The starting design is a 73-residue minibinder against a bacterial acyl dehydratase.

Target sequence: MSTRPAPVVRTITQAQIDAYAEASGDHNPIHVDPAFAAATPFAGTIAHGMLVLALIGEMMFRAFGERWLASGKLKVRFKAPTRPGDTVTASAELLKRDGGVTEYAVQCANAASEVVIDGRATVTDA

Starting binder sequence: MTLAERAAEIYQELLRANGGKPLSRPSGLPGEEVEIDQSAAEKALEERVFSASAIVTAEFFLAQYVLRALERR

A model of the two together, with the target as the first chain:
Amino acid sequence: MSTRPAPVVRTITQAQIDAYAEASGDHNPIHVDPAFAAATPFAGTIAHGMLVLALIGEMMFRAFGERWLASGKLKVRFKAPTRPGDTVTASAELLKRDGGVTEYAVQCANAASEVVIDGRATVTDA
Amino acid sequence: MTLAERAAEIYQELLRANGGKPLSRPSGLPGEEVEIDQSAAEKALEERVFSASAIVTAEFFLAQYVLRALERR
């Protein structure tokens, strides 16, 4: 019987973005410089792609724990930017179980139901 | 050592091995793709063999840590 990952919901904030920039060293001004970001087509800062992707990681870790850390694989595509204040939901749907590998369709979507990340995740059964 | 401390350690080791130069990172823009292999970071540390896949995975661990650390604040 396969585990169905529970969705993870987070509001992404500038404070989180700034903290990730500090921890990672990724200070691209599109993420952390309001004046620079205001002049771009986005009209404001956007979250690092990896920070938003971490919601899928959290979802899969909650569902599978150590199996996710040991065997988890992701392949995803970014579809839209995430802005400070956006509430993002990571979710998964079972695609198949075959040969001890379970595959999910995964996505992150915002409160306007816009998909910001989609892709696939696999975990190997114990 | 906490998961957060371990993730930070792994990331700094992998960054140093890549000459202190971060890889091209997803800005979160349409069309960008990312592949993660969760086992790659741990294997890199055990074997002291560093790859682009290991570095990306370590960044993924770090991002997960940041989200957890800030949830209580």

The binder's strand, G31 to D37, pairs through backbone hydrogen bonds with target L74, V76 and F78. Its third helix lays F60, A63 and L67 against a largely nonpolar surface that includes target M50, L53 and A54, while binder R68 and E71 form salt bridges with target E58 and R10. All structures and effects described here are computed, and none rests on measurement. Each variant is built on and compared with the incumbent, the best design so far. Swaps always refer to the binder.

## Variant 1: L29F, E71D

Loop residue L29 touches target F42, and E71 in the third helix pairs with target R10. With both swapped, predicted binding is essentially unchanged. The phenylalanine also reaches target I30 and I46, and the aspartate keeps the salt bridge. The effects may be small or may cancel, and neither swap is kept.

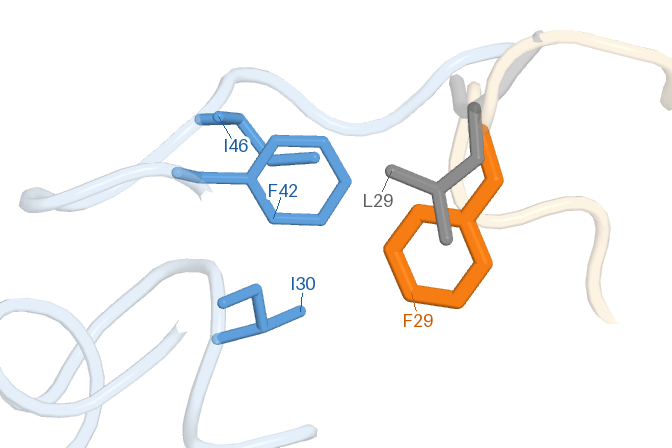
L29F beside target I30, F42 and I46, with the old side chain gray, the new one orange and target residues blue. Throughout, dashed lines are the polar contacts of just the one model drawn; the discussion ignores those that don't recur across predictions.

## Variant 2: I36M

In the strand, I36 lies against target L74 and bonds to its backbone. Methionine brings a predicted loss and is dropped. It retains these contacts and adds target W68, so the cost may lie in replacing a branched, strand-favoring residue with a flexible one.

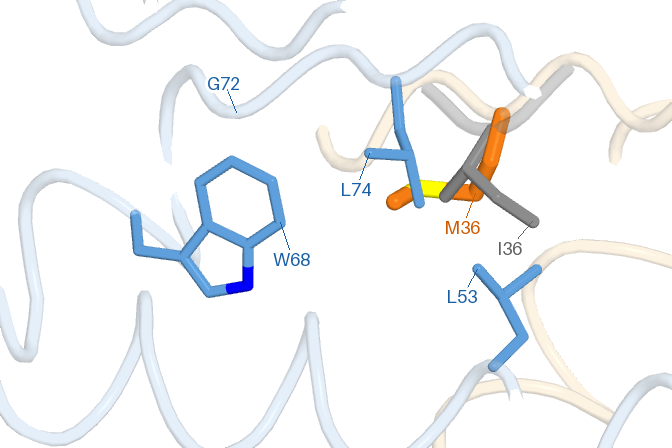
I36M among target L53, W68, G72 and L74.

## Variant 3: R25S

Loop residue R25 forms a salt bridge with target D26 and a hydrogen bond to the backbone of target S24. Serine improves predicted binding, and this variant becomes the incumbent. S25 hydrogen-bonds to target D26, while binder A4, Q12 and L15 gain contact with target L69, A23 and S24, respectively. The smaller side chain may let the first helix settle closer.

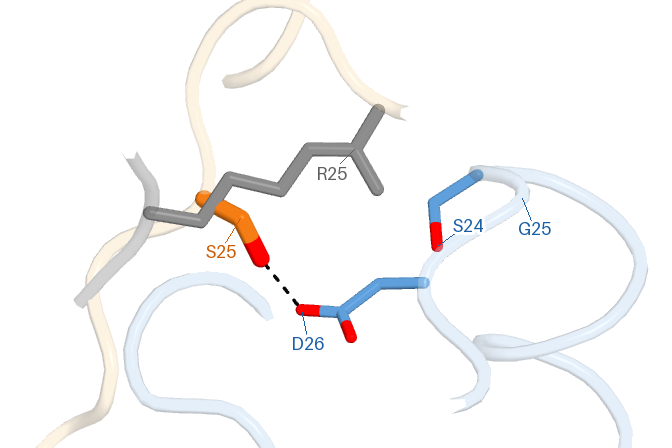
R25S beside target S24, G25 and D26.

## Variant 4: P26A, Q38L, Q64I

Loop residue P26 contacts target G49 and M50. Q38 in the second helix meets target W68, L69 and G72, and Q64 in the third meets target A54, G57 and W68. The predicted effect is negative, so the incumbent stays. A26 has no lasting contact, and the new nonpolar side chains give up the hydrogen bonds to target W68. This variant alone cannot apportion the loss.

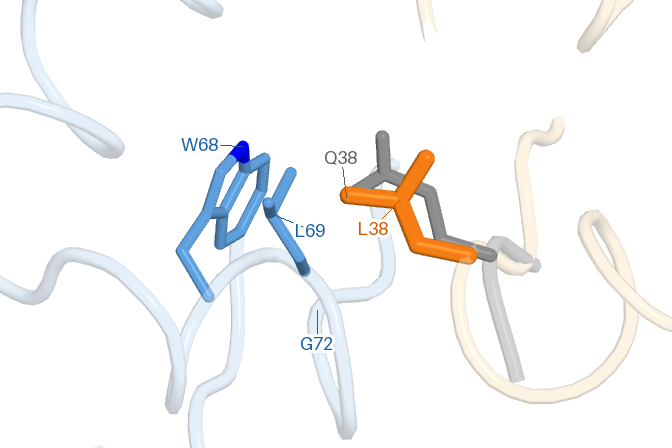
Q38L with target W68, L69 and G72.

## Variant 5: F60L

From the third helix, F60 reaches target M50, L53, G57, W68 and L74. Predicted binding is reduced with leucine, which is not adopted here. L60 touches target M50, L53 and A54 but falls short of W68 and L74, suggesting that it fills the site less well in this background.

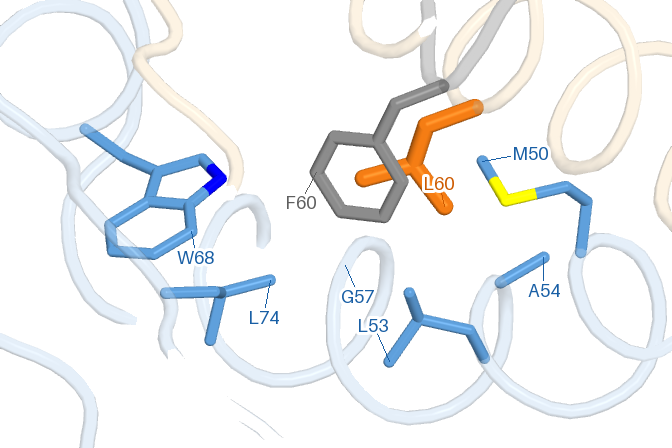
F60L among target M50, L53, A54, G57, W68 and L74.

## Variant 6: Q38L, E59D, F60E

Q38 bonds to the backbone of target W68, E59 in the third helix hydrogen-bonds to target Y20, and F60 occupies the nonpolar site. A large predicted loss rules out this combination. L38 and D59 lose those hydrogen bonds, and E60 lies against target L53 and A54. Placing a charge there is a likely cost, though it is not tested alone.

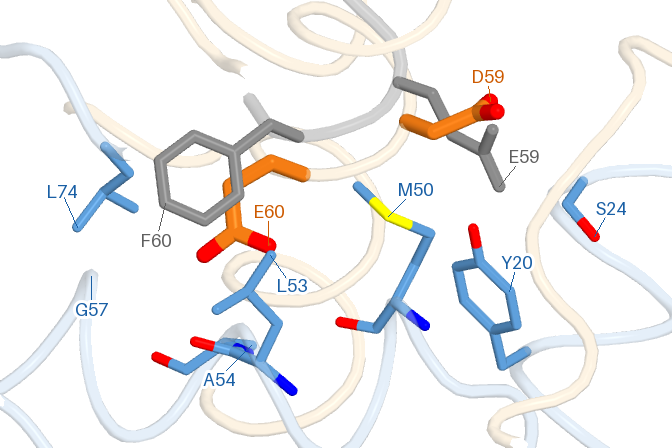
F60E and E59D near target Y20, M50, L53 and A54.

## Variant 7: E33W, E35R, D37S

Along the strand, E33 forms a salt bridge with target R77, E35 grazes target K75, and D37 rests against target K73. Replacing all three reduces predicted binding, and the acids stay. W33 spreads over target K75 to R77 without the salt bridge, R35 puts a positive charge near target K75, and S37 makes only glancing contact. A poorer charge match to this basic strand is the probable cause.

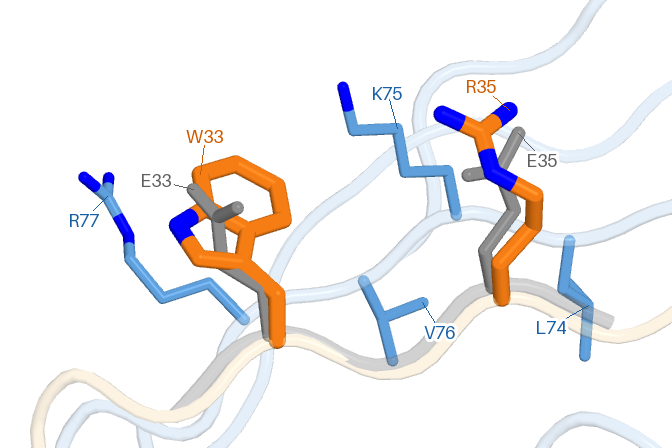
E33W and E35R opposite target L74, K75, V76 and R77.

## Variant 8: Q38L

Q38, which bonds to target W68 and touches target L69 and G72, is now swapped alone. The predicted effect is about neutral, and the incumbent stands. Leucine contacts the same residues and keeps the backbone bond to target G72, so nonpolar contact may offset the lost side-chain hydrogen bond.

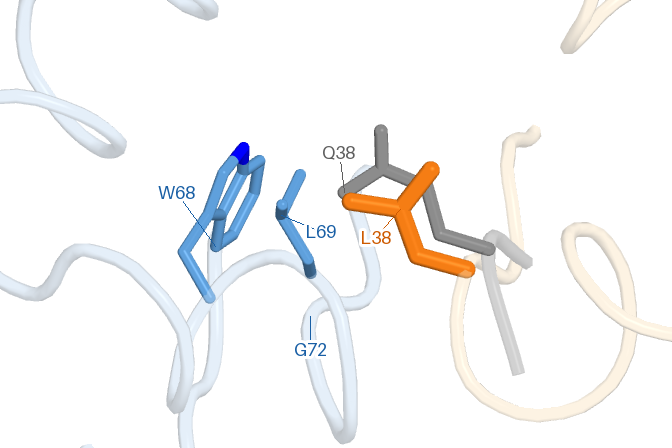
Q38L beside target W68, L69 and G72.

## Variant 9: Q64I

Q64 sits against target A54 and G57 and hydrogen-bonds to target W68. Isoleucine gives a predicted loss and is set aside. It keeps the packing, but both its own bond to target W68 and that of binder Q38 disappear. Variant 8 loses these bonds without penalty, so a branched side chain fitting this helix poorly may be the better explanation.

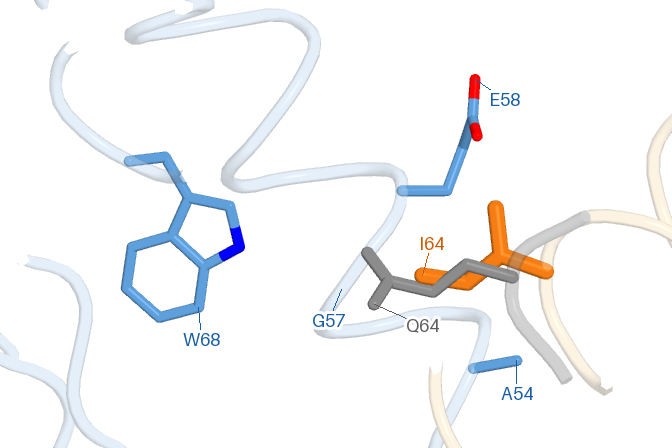
Q64I near target A54, G57, E58 and W68.

## Variant 10: A4L, E71D

A4 in the first helix touches target L69, while E71 pairs with target R10 and R62 close to the like-charged target E58. The result is a predicted gain, and both swaps are carried forward. L4 and D71 keep the same partners. Leucine may bury more nonpolar surface, but the contacts do not explain the gain, and neither swap is isolated.

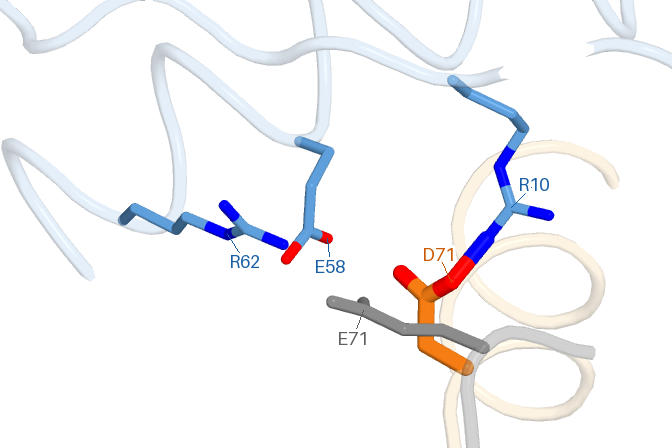
E71D with target R10, E58 and R62.

## Variant 11: A8Q

A8 lies in the first helix with no persistent target contact. Glutamine sharply reduces predicted binding and is discarded. It finds no partner either, and binder L4, Q12 and L15 lose contacts while Y11 and P26 gain some. The extra bulk may displace the helix.

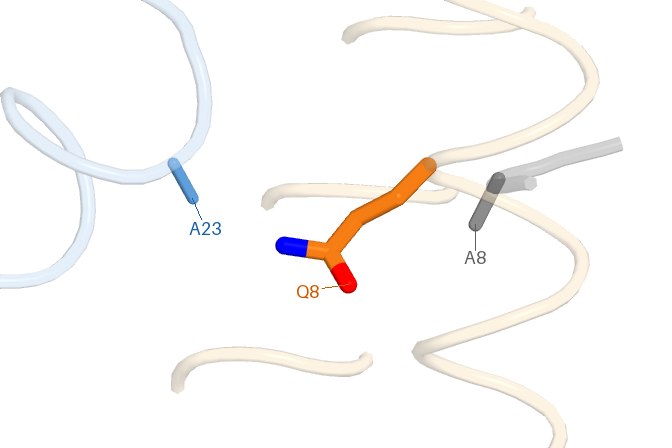
A8Q shown with target A23.

## Variant 12: L23P, Q38L, F60L

Loop residue L23 has no regular target partner, Q38 bonds to target W68, and F60 spans the site from target M50 to L74. Together the swaps have a positive predicted effect and give a new incumbent. P23 remains off the interface, L38 and L60 sit as they did singly, and binder T2, L4 and Y11 gain contact with target L69, F61 and S24, respectively. Proline may stiffen the loop usefully, since neither other swap helped alone. However, those tests used an earlier incumbent, so the credit belongs to the combination.

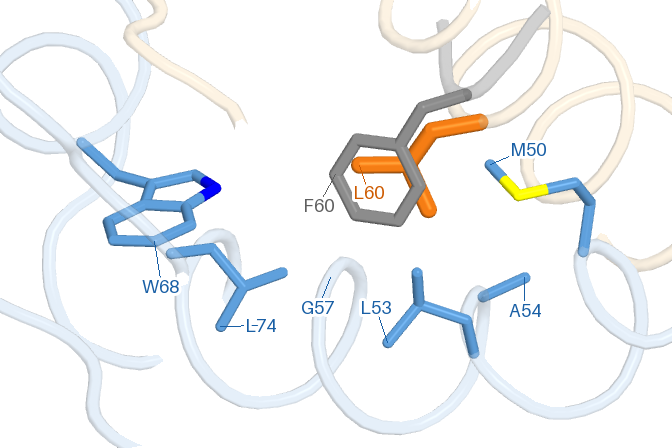
F60L with target M50, L53, A54, G57, W68 and L74.

## Variant 13: E35D, E59R, L67V

E35 touches target K75, E59 touches target M50, and L67 in the third helix meets target R10, Q16 and L51. The predicted loss is large, and nothing is retained. D35 gains a salt bridge with target K75 and R59 still meets target M50, but V67 reaches only target R10. Lost packing and the charge reversal at binder position 59 are both plausible causes.

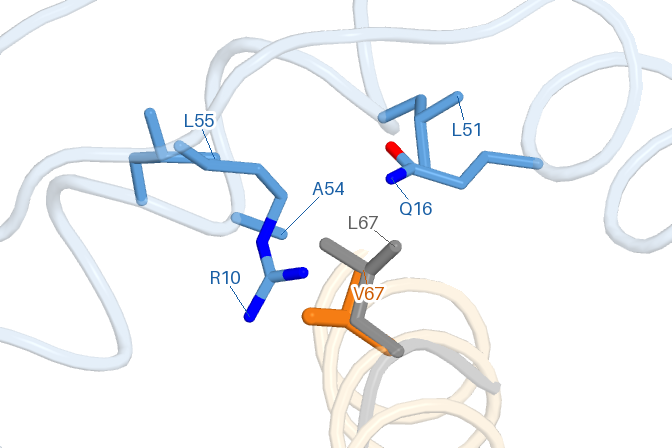
L67V among target R10, Q16, L51, A54 and L55.

## Variant 14: D37E

At the end of the strand, D37 forms a salt bridge with target K73. Lengthening it reduces predicted binding, so aspartate stays. E37 still touches the lysine but loses the bridge, which suggests that the placement of the charge matters.

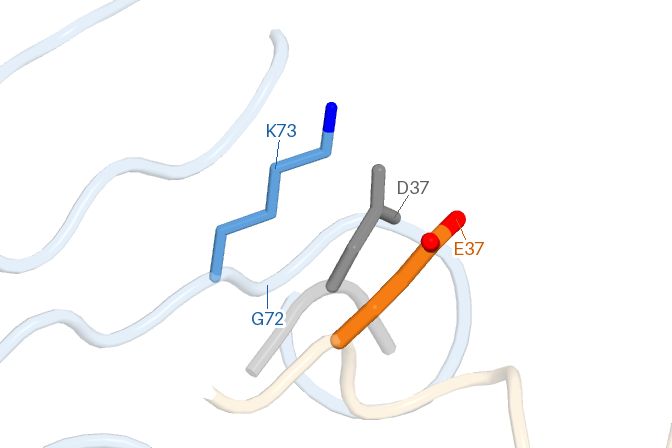
D37E beside target G72 and K73.

## Variant 15: L29Y, I36A, L38F

L29 rests on target F42 and I46, I36 pairs with target L74, and L38 lies against target W68, L69 and G72. The predicted effect is strongly negative, and the incumbent holds. Y29 leaves its patch and only brushes target F78, while A36 and F38 keep their backbone bonds. A displaced loop or a less stable strand could each contribute.

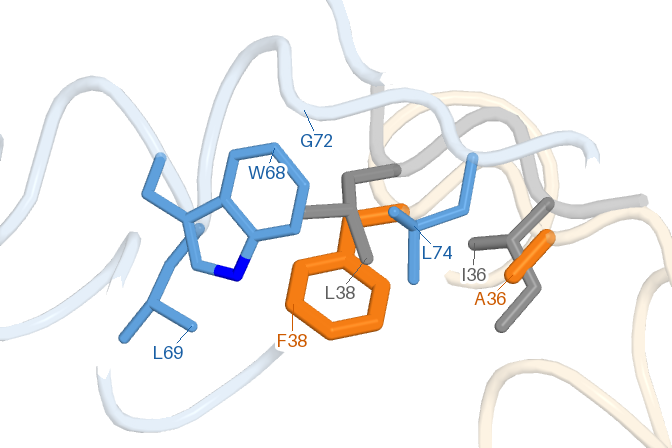
L38F and I36A with target W68, L69, G72 and L74.

## Variant 16: E33Q, L62E, L67Y

E33 pairs with target R77, L62 in the third helix covers target Y20, A23 and S24, and L67 meets target R10, Q16 and L51. Predicted binding is greatly reduced, and the swaps are rejected. Q33 loses the salt bridge, and E62 sets a charge against target Y20 and A23. These costs may outweigh the wider contacts of Y67, including a hydrogen bond to the backbone of target L51, or the tyrosine may itself be too bulky.

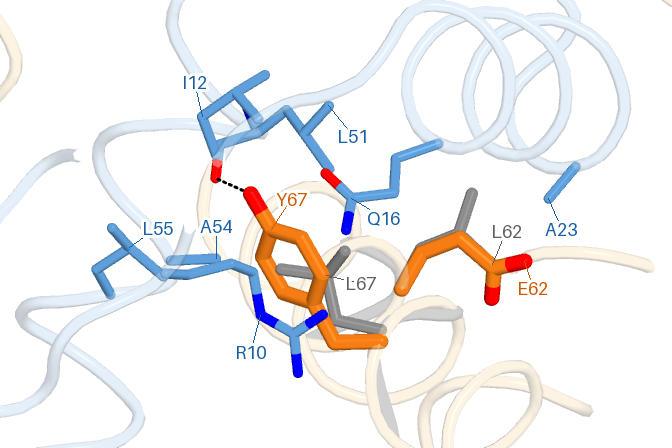
L67Y and L62E near target R10, I12, Q16, A23 and L51.

## The final design

Variant 12 is the best overall, with a large predicted gain over the start. It carries A4L, L23P, R25S, Q38L, F60L and E71D, and its interface is modelled with confidence.

Final binder sequence: MTLLERAAEIYQELLRANGGKPPSSPSGLPGEEVEIDLSAAEKALEERVFSASAIVTAELFLAQYVLRALDRR

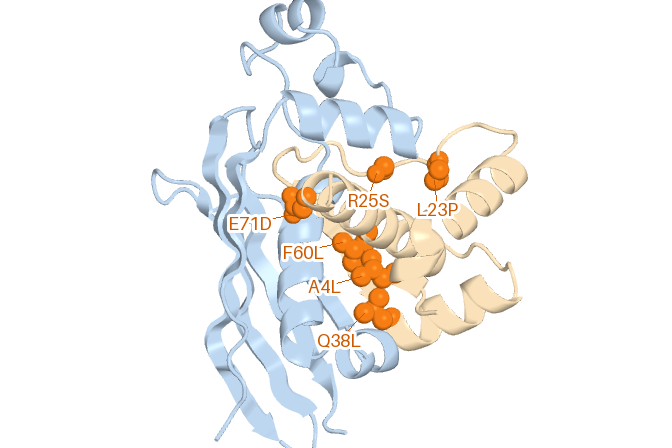
The final complex, with the target pale blue, the binder pale orange and side chains that differ from the start as orange spheres.

## What the target wants from a binder

The predictions favor a binder strand paired with target L74 to F78, with isoleucine at binder position 36 and acids facing target R77, K75 and K73. At binder position 37, aspartate is preferred to glutamate. In the third helix they favor nonpolar residues at 60, 62 and 67, glutamine over isoleucine at 64, and charges at 68 and 71 that complement target E58 and R10. Small side chains suit binder positions 8 and 25, position 38 accepts glutamine or leucine, and P26 and L29 hold the loop against the target. L4 with D71, and P23 with L38 and L60, are supported only as combinations.

The predictions disfavor added bulk at binder position 8 and, from combined swaps, charges on the nonpolar face of the third helix or removal of the strand's acids. Extra contacts alone are a poor guide, since several larger side chains touch more of the target without a predicted gain.